Side-chain edits in a minibinder against a DUF3700 domain-containing protein

The starting design was a 66-residue minibinder that lay with two of its strands against a DUF3700 domain-containing protein from lamiids. Binding was never measured, and all structures and outcomes described here are computed predictions.

Target sequence: MLAIFKNGVVDPPKELQSPASLQASIKAANPEETMKNFLSANQNNGFSIGFMNKAFLAYSNPSTSYNTLSRLFCGVNDIYCIFLGNLSNLCALNKHYGLSKCANEAMLVSEAYRTLRDRGPYPAHQVLKELEGSFGFVIYDHKADTVFVALGGDEKVKLFWGIAFDGSVMISDNVDHIKASCIKSFAPFPSGCMYHSETGLKSYEHPSYKMKAMPRVDSEGSMCGAYFKVDVYSKVNSMPRVGSSANWATWGQ

Starting binder: MIEITFASPDLELLDAKAKAEGGKSSVSALSSSSIVLDLENVAEARISFRLPGDKALDIDFVIKKR

Co-folded model of the target and the binder:
């Protein structure tokens, strides 16, 4: 999969930008060239979907696979999702969201996202904790012009994200596509985390903690985009009330 | 205003349909490998298209506006 979000759709963490990439910008493929290369590499079952030069999602459905991980596309309610992985509790989740028994994982996470968006404050970390199995997905909400990304904690699915020279944000499960346009301005997307274009990067596994950027150096000694981890010293303090007036709304958020 | 570009450079689009409720929709070819979807004030649109070839994949998705 490959996702490209032009400047103004996503405002990524600045720590993804590498000083070394700024010096090497002349050699980088622009995001459009990398998208063409993705399609050329996936001629049998690939396509890209583009939204007014703002956002692009590219998908390839494997025709024959010995992979244990599914790769799925869904476009429902003007919400577009690419899902990688397998959910072991899909049937129970489909019932919970009132979906068909035949709904796949991409359809499920799209409906969960839509419920999160439409029904007021909805704790995204609770939704993601309820997903059992391996997952990584990218959602573009065309109506809201927003992006949601999530990656499971078991590390069976891997995602990479980076900043191209034109300020575009690029996301892929194939690091070679990211390197082509982002050079050193990329990092692994952190496991057990979620990203929303309006609210930023958060751990869904540790929702009471903030994320922090850690310096990263490649095998050539060059500074790359920072990797992100939970800041164990950032826990939000809360004081539960005892009795009938307990302020449960501030606990665990 | 949605553009779909297929990976096959010689793709012949065998079947592209748009059904819309409460509005207008159209599908037009931009090139031999690209289509444009134009949706205007629709409540729901169902779009299906088919990739040709021995390993052709039927791709169905539904765009629904509330």
């Amino acid at each position: 999969m490959l996702a490209i979000f032009k400047n103004g759709v996503v405002d990524p963490p600045k720590e993804l930008q590498s000083p070394a990439s700024l010096q090497a910008s002349i050699k980088a493929a622009n995001p459009e060239e990398t998208m063409k290369n993705f399609l050329s590499a996936n001629q049998n079952n690939g396509f890209s979907i583009g939204f007014m030069n703002k956002a692009f999602l590219a998908y390839s459905n494997p025709s024959t696979s010995y992979n244990t991980l599914s790769r799925l596309f869904c476009g429902v309610n003007d919400i577009y999702c690419i899902f990688l992985g397998n959910l072991s509790n899909l049937c129970a989740l489909n019932k919970h969201y009132g979906l068909s028994k035949c709904a796949n994982e991409a359809m499920l996470v799209s409906e969960a996202y839509r419920t999160l968006r439409d029904r007021g404050p909805y704790p995204a970390h609770q939704v993601l904790k309820e997903l059992e199995g391996s997952f990584g997905f990218v959602i573009y909400d065309h109506k809201a012009d927003t992006v949601f990304v999530a990656l499971g904690g078991d590390e069976k699915v891997k995602l990479f994200w980076g900043i191209a020279f034109d300020g575009s944000v690029m996301i892929s499960d194939n690091v070679d596509h990211i390197k082509a346009s982002c050079i050193k301005s990329f990092a692994p997307f952190p496991s057990g985390c979620m990203y929303h274009s309006e609210t930023g990067l958060k751990s869904y596994e540790h929702p009471s903690y903030k994320m922090k950027a850690m310096p990263r150096v490649d095998s050539e000694g060059s500074m790359c985009g920072a990797y992100f981890k939970v800041d164990v010293y950032s826990k939000v303090n809360s004081m539960p009330r005892v009795g009938s007036s307990a302020n449960w709304a501030t606990w665990g958020q | 205003m949605i553009e779909i570009t297929f990976a096959s450079p010689d793709l012949e689009l065998l079947d592209a349909k748009a059904k819309a409720e409460g509005g207008k929709s159209s599908v037009s070819a931009l090139s031999s490998s690209s289509i444009v979807l134009d949706l205007e004030n629709v409540a729901e649109a169902r779009i299906s298209f088919r990739l040709p070839g021995d390993k052709a994949l039927d791709i169905d998705f539904v765009i629904k506006k509330r």

Along the binder's first strand and the following loop, E3, T5 and A7 made backbone hydrogen bonds to target G50, S48 and G46, respectively. Binder I2 and I4 covered a hydrophobic patch formed by target F47, I49 and F51. On the sixth strand, binder V62 paired with the backbone of target G75 and V76, while binder I59 rested on target F47 and binder F61 on target F73 and G75. This design was the first baseline, meaning the best design so far, on which each trial was built.

Trial 1. The A7I/K64T variant's predicted grip on the target was looser than before. Binder A7 had nestled against target L39, Q43 and G46, and binder K64 against target N77, but the variant could not be placed reliably. A branched isoleucine may have crowded the alanine's site, though the two edits were not separated.

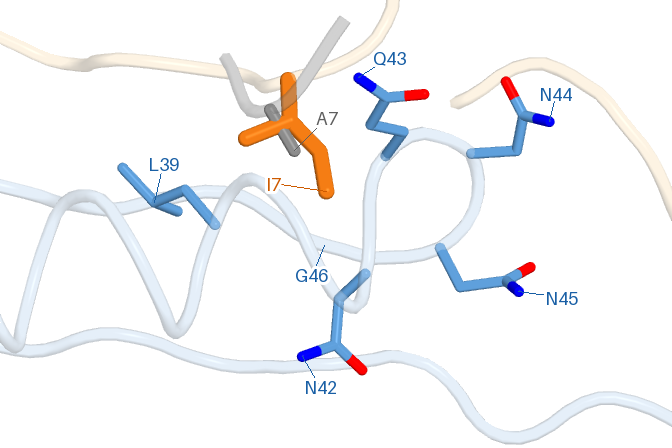
A7I near target L39, Q43 and G46, with the old side chain gray, the new one orange and target residues blue. In every panel, a dashed line is a polar contact in that particular model; a bond that most other predictions lack is treated as absent in the text.

Trial 2. With T5A/R66F in place, the target was predicted to be engaged worse than by the baseline. Replacing binder R66 removed a positive charge near target R114, while alanine trimmed the side chain that had met target L39. No dependable pose emerged, so any relief of repulsion was apparently outweighed.

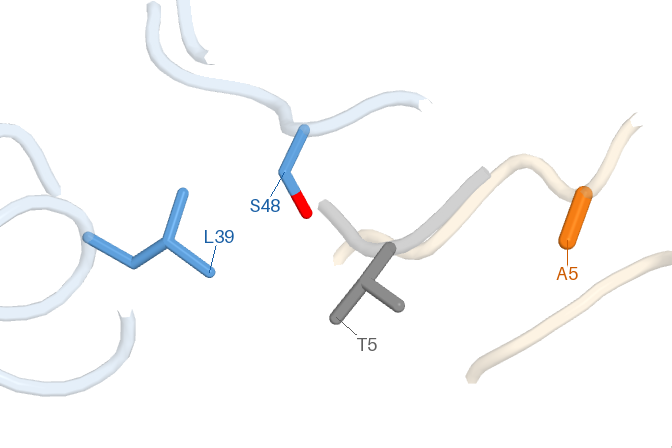
T5A overlaid on the earlier pose, beside target L39 and S48.

Trial 3. The L11F variant was predicted to bind the target far better, and it became the baseline. Neither side chain at this loop position touched the target steadily. Elsewhere, binder M1 gained a backbone hydrogen bond with target M52, binder K55 a hydrogen bond to target N61, and binder L51 a contact with target G46. The larger ring may have acted indirectly, by changing how the binder settled.

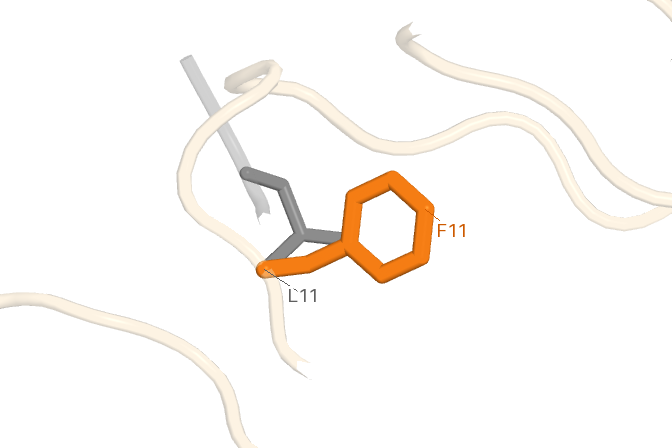
L11F, with the old binder overlaid on the new pose and no target residue close enough to draw.

Trial 4. When F49Q/L51P was made, predicted recognition of the target deteriorated sharply. Binder F49 had lain against target F47, and binder L51 against target G46, F47 and Y59. The variant had no reliable placement. Glutamine is polar and proline restricts the backbone, so either could have disrupted this largely aromatic cluster.

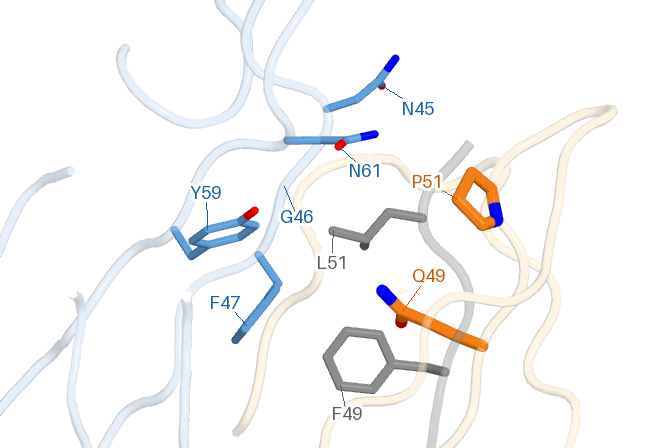
F49Q/L51P overlaid on the earlier pose, near target G46, F47 and Y59.

Trial 5. The I59L variant's modelled grip was about as tight as before, and the baseline was kept. The isoleucine had reached target F47 and F73, whereas leucine met only the latter, and binder L51 lost target Y59. The site seemed to tolerate a differently branched hydrophobic residue of the same size.

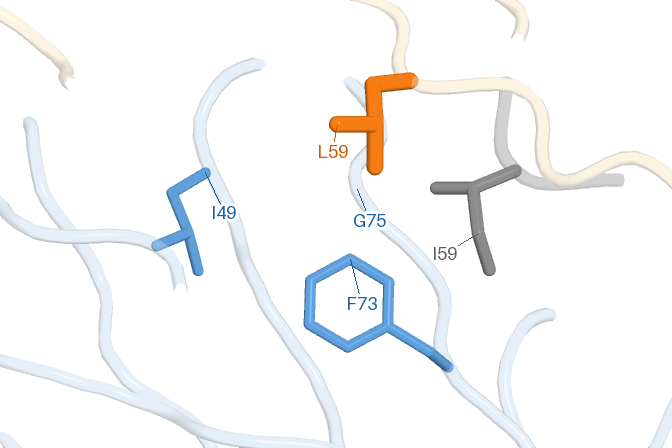
I59L near target I49, F73 and G75, with the old binder overlaid on the new pose.

Trial 6. With E3S/L51S in place, computed engagement of the target was worse than the baseline's. Binder S3 kept the backbone bond to target G50, but binder S51 left target G46, F47 and Y59 and only grazed target N44. Binder I4 also lost its packing, and new contacts from binder S8 and F11 did not compensate. Serine was plausibly too small and polar to stand in for leucine, although E3S may have contributed.

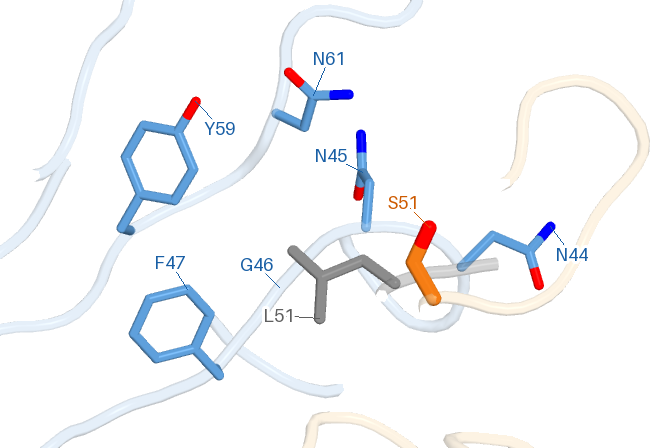
L51S with target N44, G46, F47 and Y59.

Trial 7. The I4F/L51I variant was predicted to bind the target worse. Binder F4 held target I49 but not F47, binder I51 traded the leucine's partners for target N45, and binder M1 lost its backbone bond. Both replacements were hydrophobic, which suggests that shape also mattered at one or both positions.

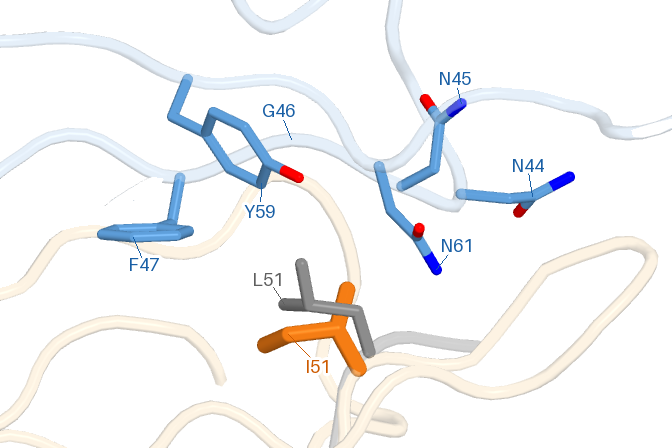
L51I with target N45, G46, F47 and Y59.

Trial 8. When F49Q was made alone, predicted recognition deteriorated greatly. Without the ring that had met target F47, the binder found no convincing pose. This edit was therefore sufficient for a loss like that in trial 4, probably because an amide is a poor substitute in aromatic packing. The separate effect of L51P remained unknown.

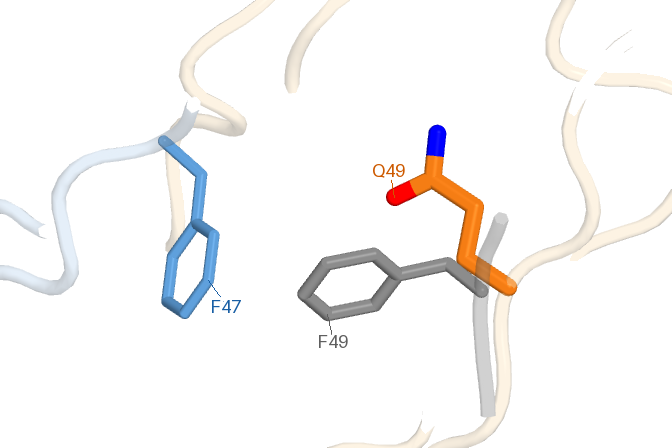
F49Q overlaid on the earlier pose, beside target F47.

Trial 9. The P52S/K64L variant's predicted grip was far looser than before. Binder P52 had only brushed target N45, and binder K64 target N77 and D78, yet the variant's position became uncertain. Such light contacts do not explain so large a loss.

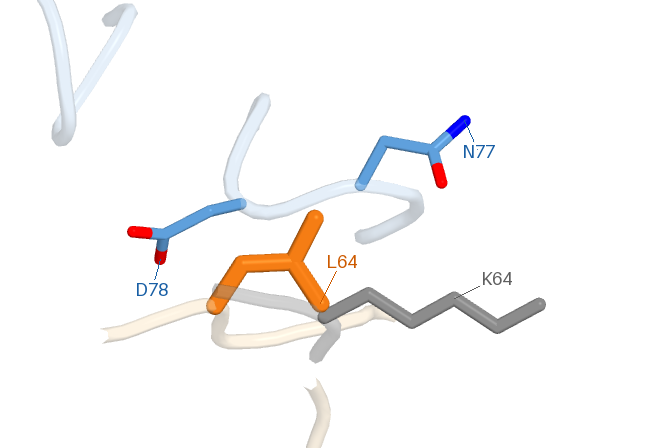
K64L overlaid on the earlier pose, near target N77 and D78.

Trial 10. With A7I alone in place, the target was predicted to be engaged worse than by the baseline. Isoleucine still touched target L39 but lost both the packing and the backbone hydrogen bond with target G46. Its bulk probably held the two backbones apart where alanine had let them meet.

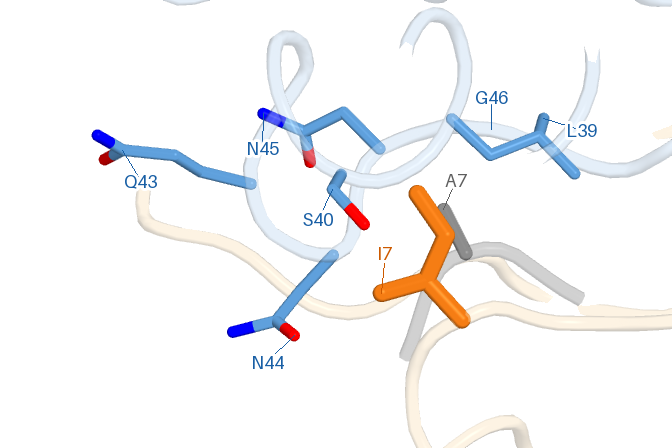
A7I with target L39, Q43 and G46.

Trial 11. The M1F/F6D variant bound the target far worse in the prediction. Binder M1 had paired with the backbone of target M52, and binder F6 had leaned on target F47. Afterwards there was no trustworthy pose. Burying a charged aspartate beside that ring would be costly, but neither edit was tested alone.

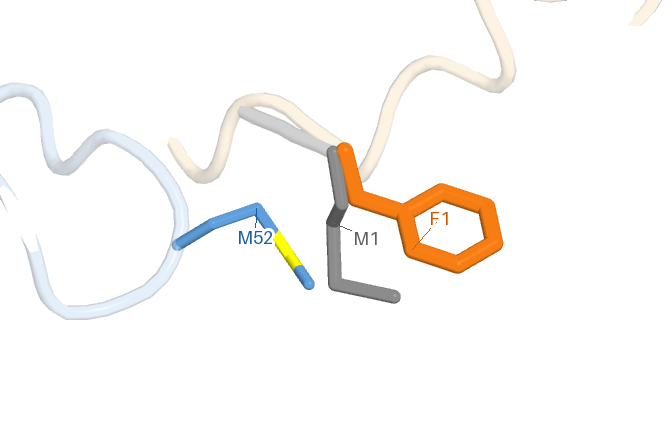
M1F beside target M52.

Trial 12. When S8K/P52K was made, modelled recognition deteriorated. Binder K8 skimmed target Q43 and N44, where serine had made no steady contact, and binder K52 lost the proline's light touch on target N45. Binder L51 also came away from target G46 and F47, and binder M1 lost its backbone bond. Both trials that replaced binder P52 fared worse, hinting that its rigidity helped position the loop, though each included another edit.

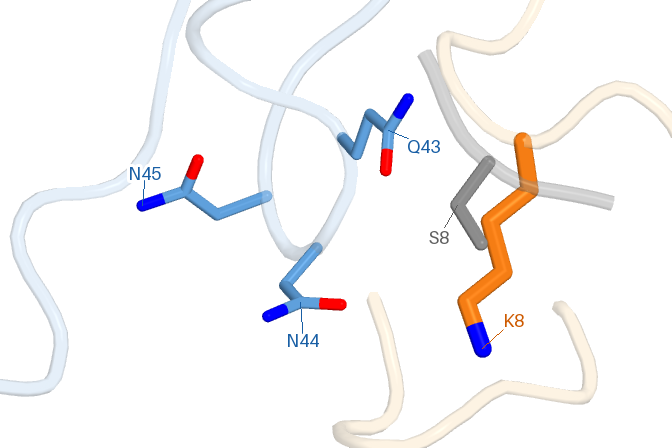
S8K near target Q43, N44 and N45.

Trial 13. The I2Q/E3K variant's computed grip was much looser than before. Binder I2 had sat among target I49, F51 and H142, next to the backbone bond from binder E3 to target G50. The variant could not be positioned with confidence. A polar group on the hydrophobic patch was a plausible cause, but the charge reversal could also have mattered.

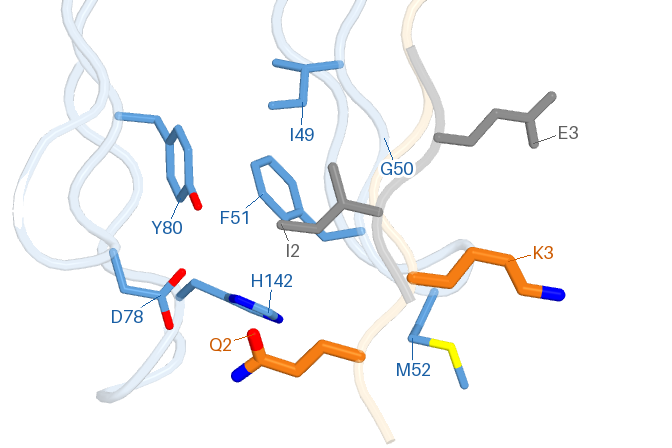
I2Q/E3K overlaid on the earlier pose, near target I49, G50, F51 and H142.

Trial 14. With F61V/K64E in place, the target was predicted to be engaged better than by the baseline, and both edits were carried forward. Valine kept target I49 and F73 while giving up target G75 and Y80. Glutamate brushed target N77 but no longer D78, and binder I4 lost target F47. The smaller valine may have let the strand seat more comfortably, but the contacts did not show which edit helped.

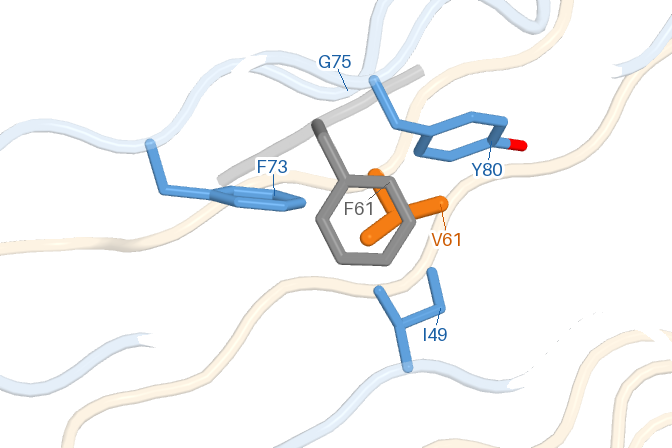
F61V with target I49, F73, G75 and Y80.

Trial 15. The V62I variant was predicted to bind the target about as well, and it was not adopted. Both residues made backbone hydrogen bonds with target G75 and N77 and rested on target V76. Both also suit a strand, and the extra carbon apparently added little.

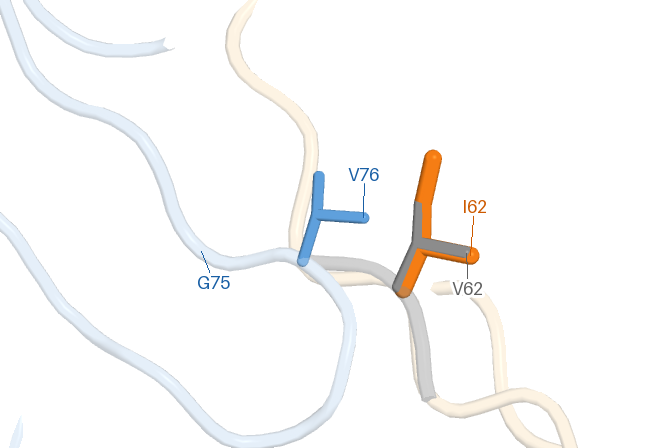
V62I beside target G75 and V76.

Trial 16. When E3A/I4T was made, predicted recognition deteriorated severely. Binder E3 had paired with target G50 and binder I4 had covered target I49, but no reliable pose remained. Threonine keeps isoleucine's branching with less hydrophobic surface, which may have loosened this strand. The loss of the glutamate could not be excluded as a cause.

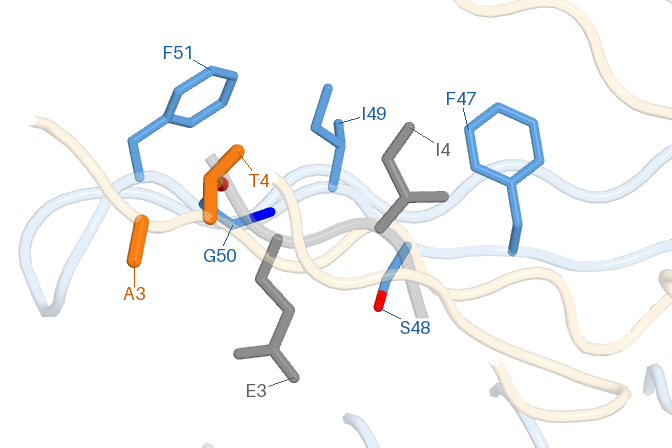
E3A/I4T overlaid on the earlier pose, near target F47, I49 and G50.

Trial 17. The L39T/I63L variant's predicted grip was tighter than before, making it the baseline. Binder T39 lightly touched target H142, where leucine had made no steady contact, and binder L63 grazed target D78 and Y80 just as isoleucine had. Binder I2 lost target H142, and binder F6 lost target F47. These shifts offer no clear explanation for the gain.

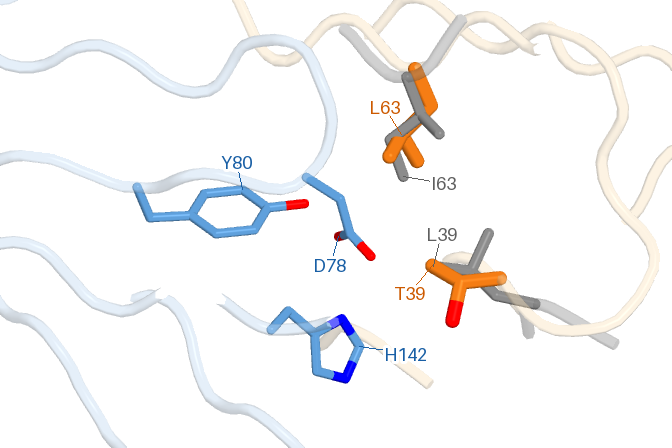
L39T/I63L with target D78, Y80 and H142.

Trial 18. With P9G in place, modelled engagement was worse than the baseline's. Neither residue contacted the target steadily. Binder S8 gained hydrogen bonds to target Q43 and binder F6 regained target F47, but binder L51 lost target N45 and G46, and binder G53 lost its backbone bond to target N44. Flexible glycine may have let the loops rearrange unfavorably.

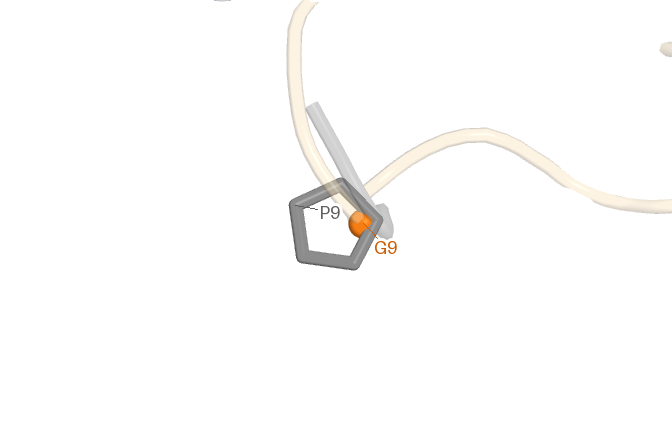
P9G, with no target residue close enough to draw.

The best design overall came from trial 17. It carried L11F/L39T/F61V/I63L/K64E and was predicted to bind far better than the start, with a confidently modelled interface.

Final binder: MIEITFASPDFELLDAKAKAEGGKSSVSALSSSSIVLDTENVAEARISFRLPGDKALDIDVVLEKR

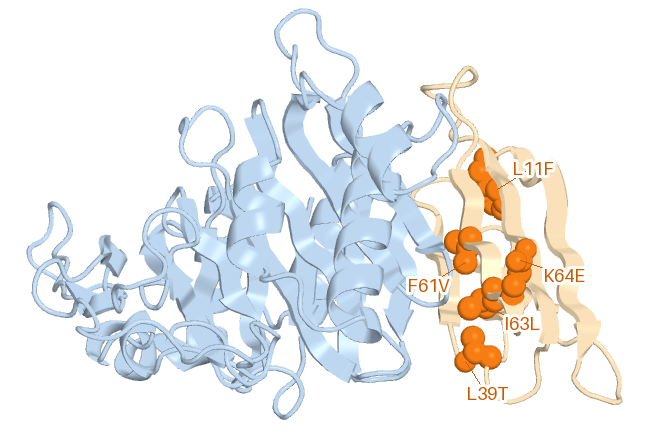
The final complex, with the target pale blue, the binder pale orange and the side chains that differ from the start as orange spheres.

The predictions favored a binder that paired backbones with the target along two stretches: binder E3, T5 and A7 with target G50, S48 and G46, and binder V62 with target G75 and N77. They also favored hydrophobic cover, with binder I2 and I4 over the patch around target I49, an aromatic binder F49 on target F47, and binder L51 reaching target F47 and Y59. Aliphatic residues at binder positions 59 and 61 suited target F73. Binder position 59 accepted isoleucine or leucine, and 62 valine or isoleucine, while small alanine was preferred at 7 and phenylalanine at 11, outside the direct interface.

The clearest things to avoid in the binder were polar glutamine at 49, bulky isoleucine at 7 and glycine in place of P9. Less certainly, because the edits came in pairs, the predictions also disfavored polar residues at binder positions 2, 4 and 6, and replacement of binder L51 or P52.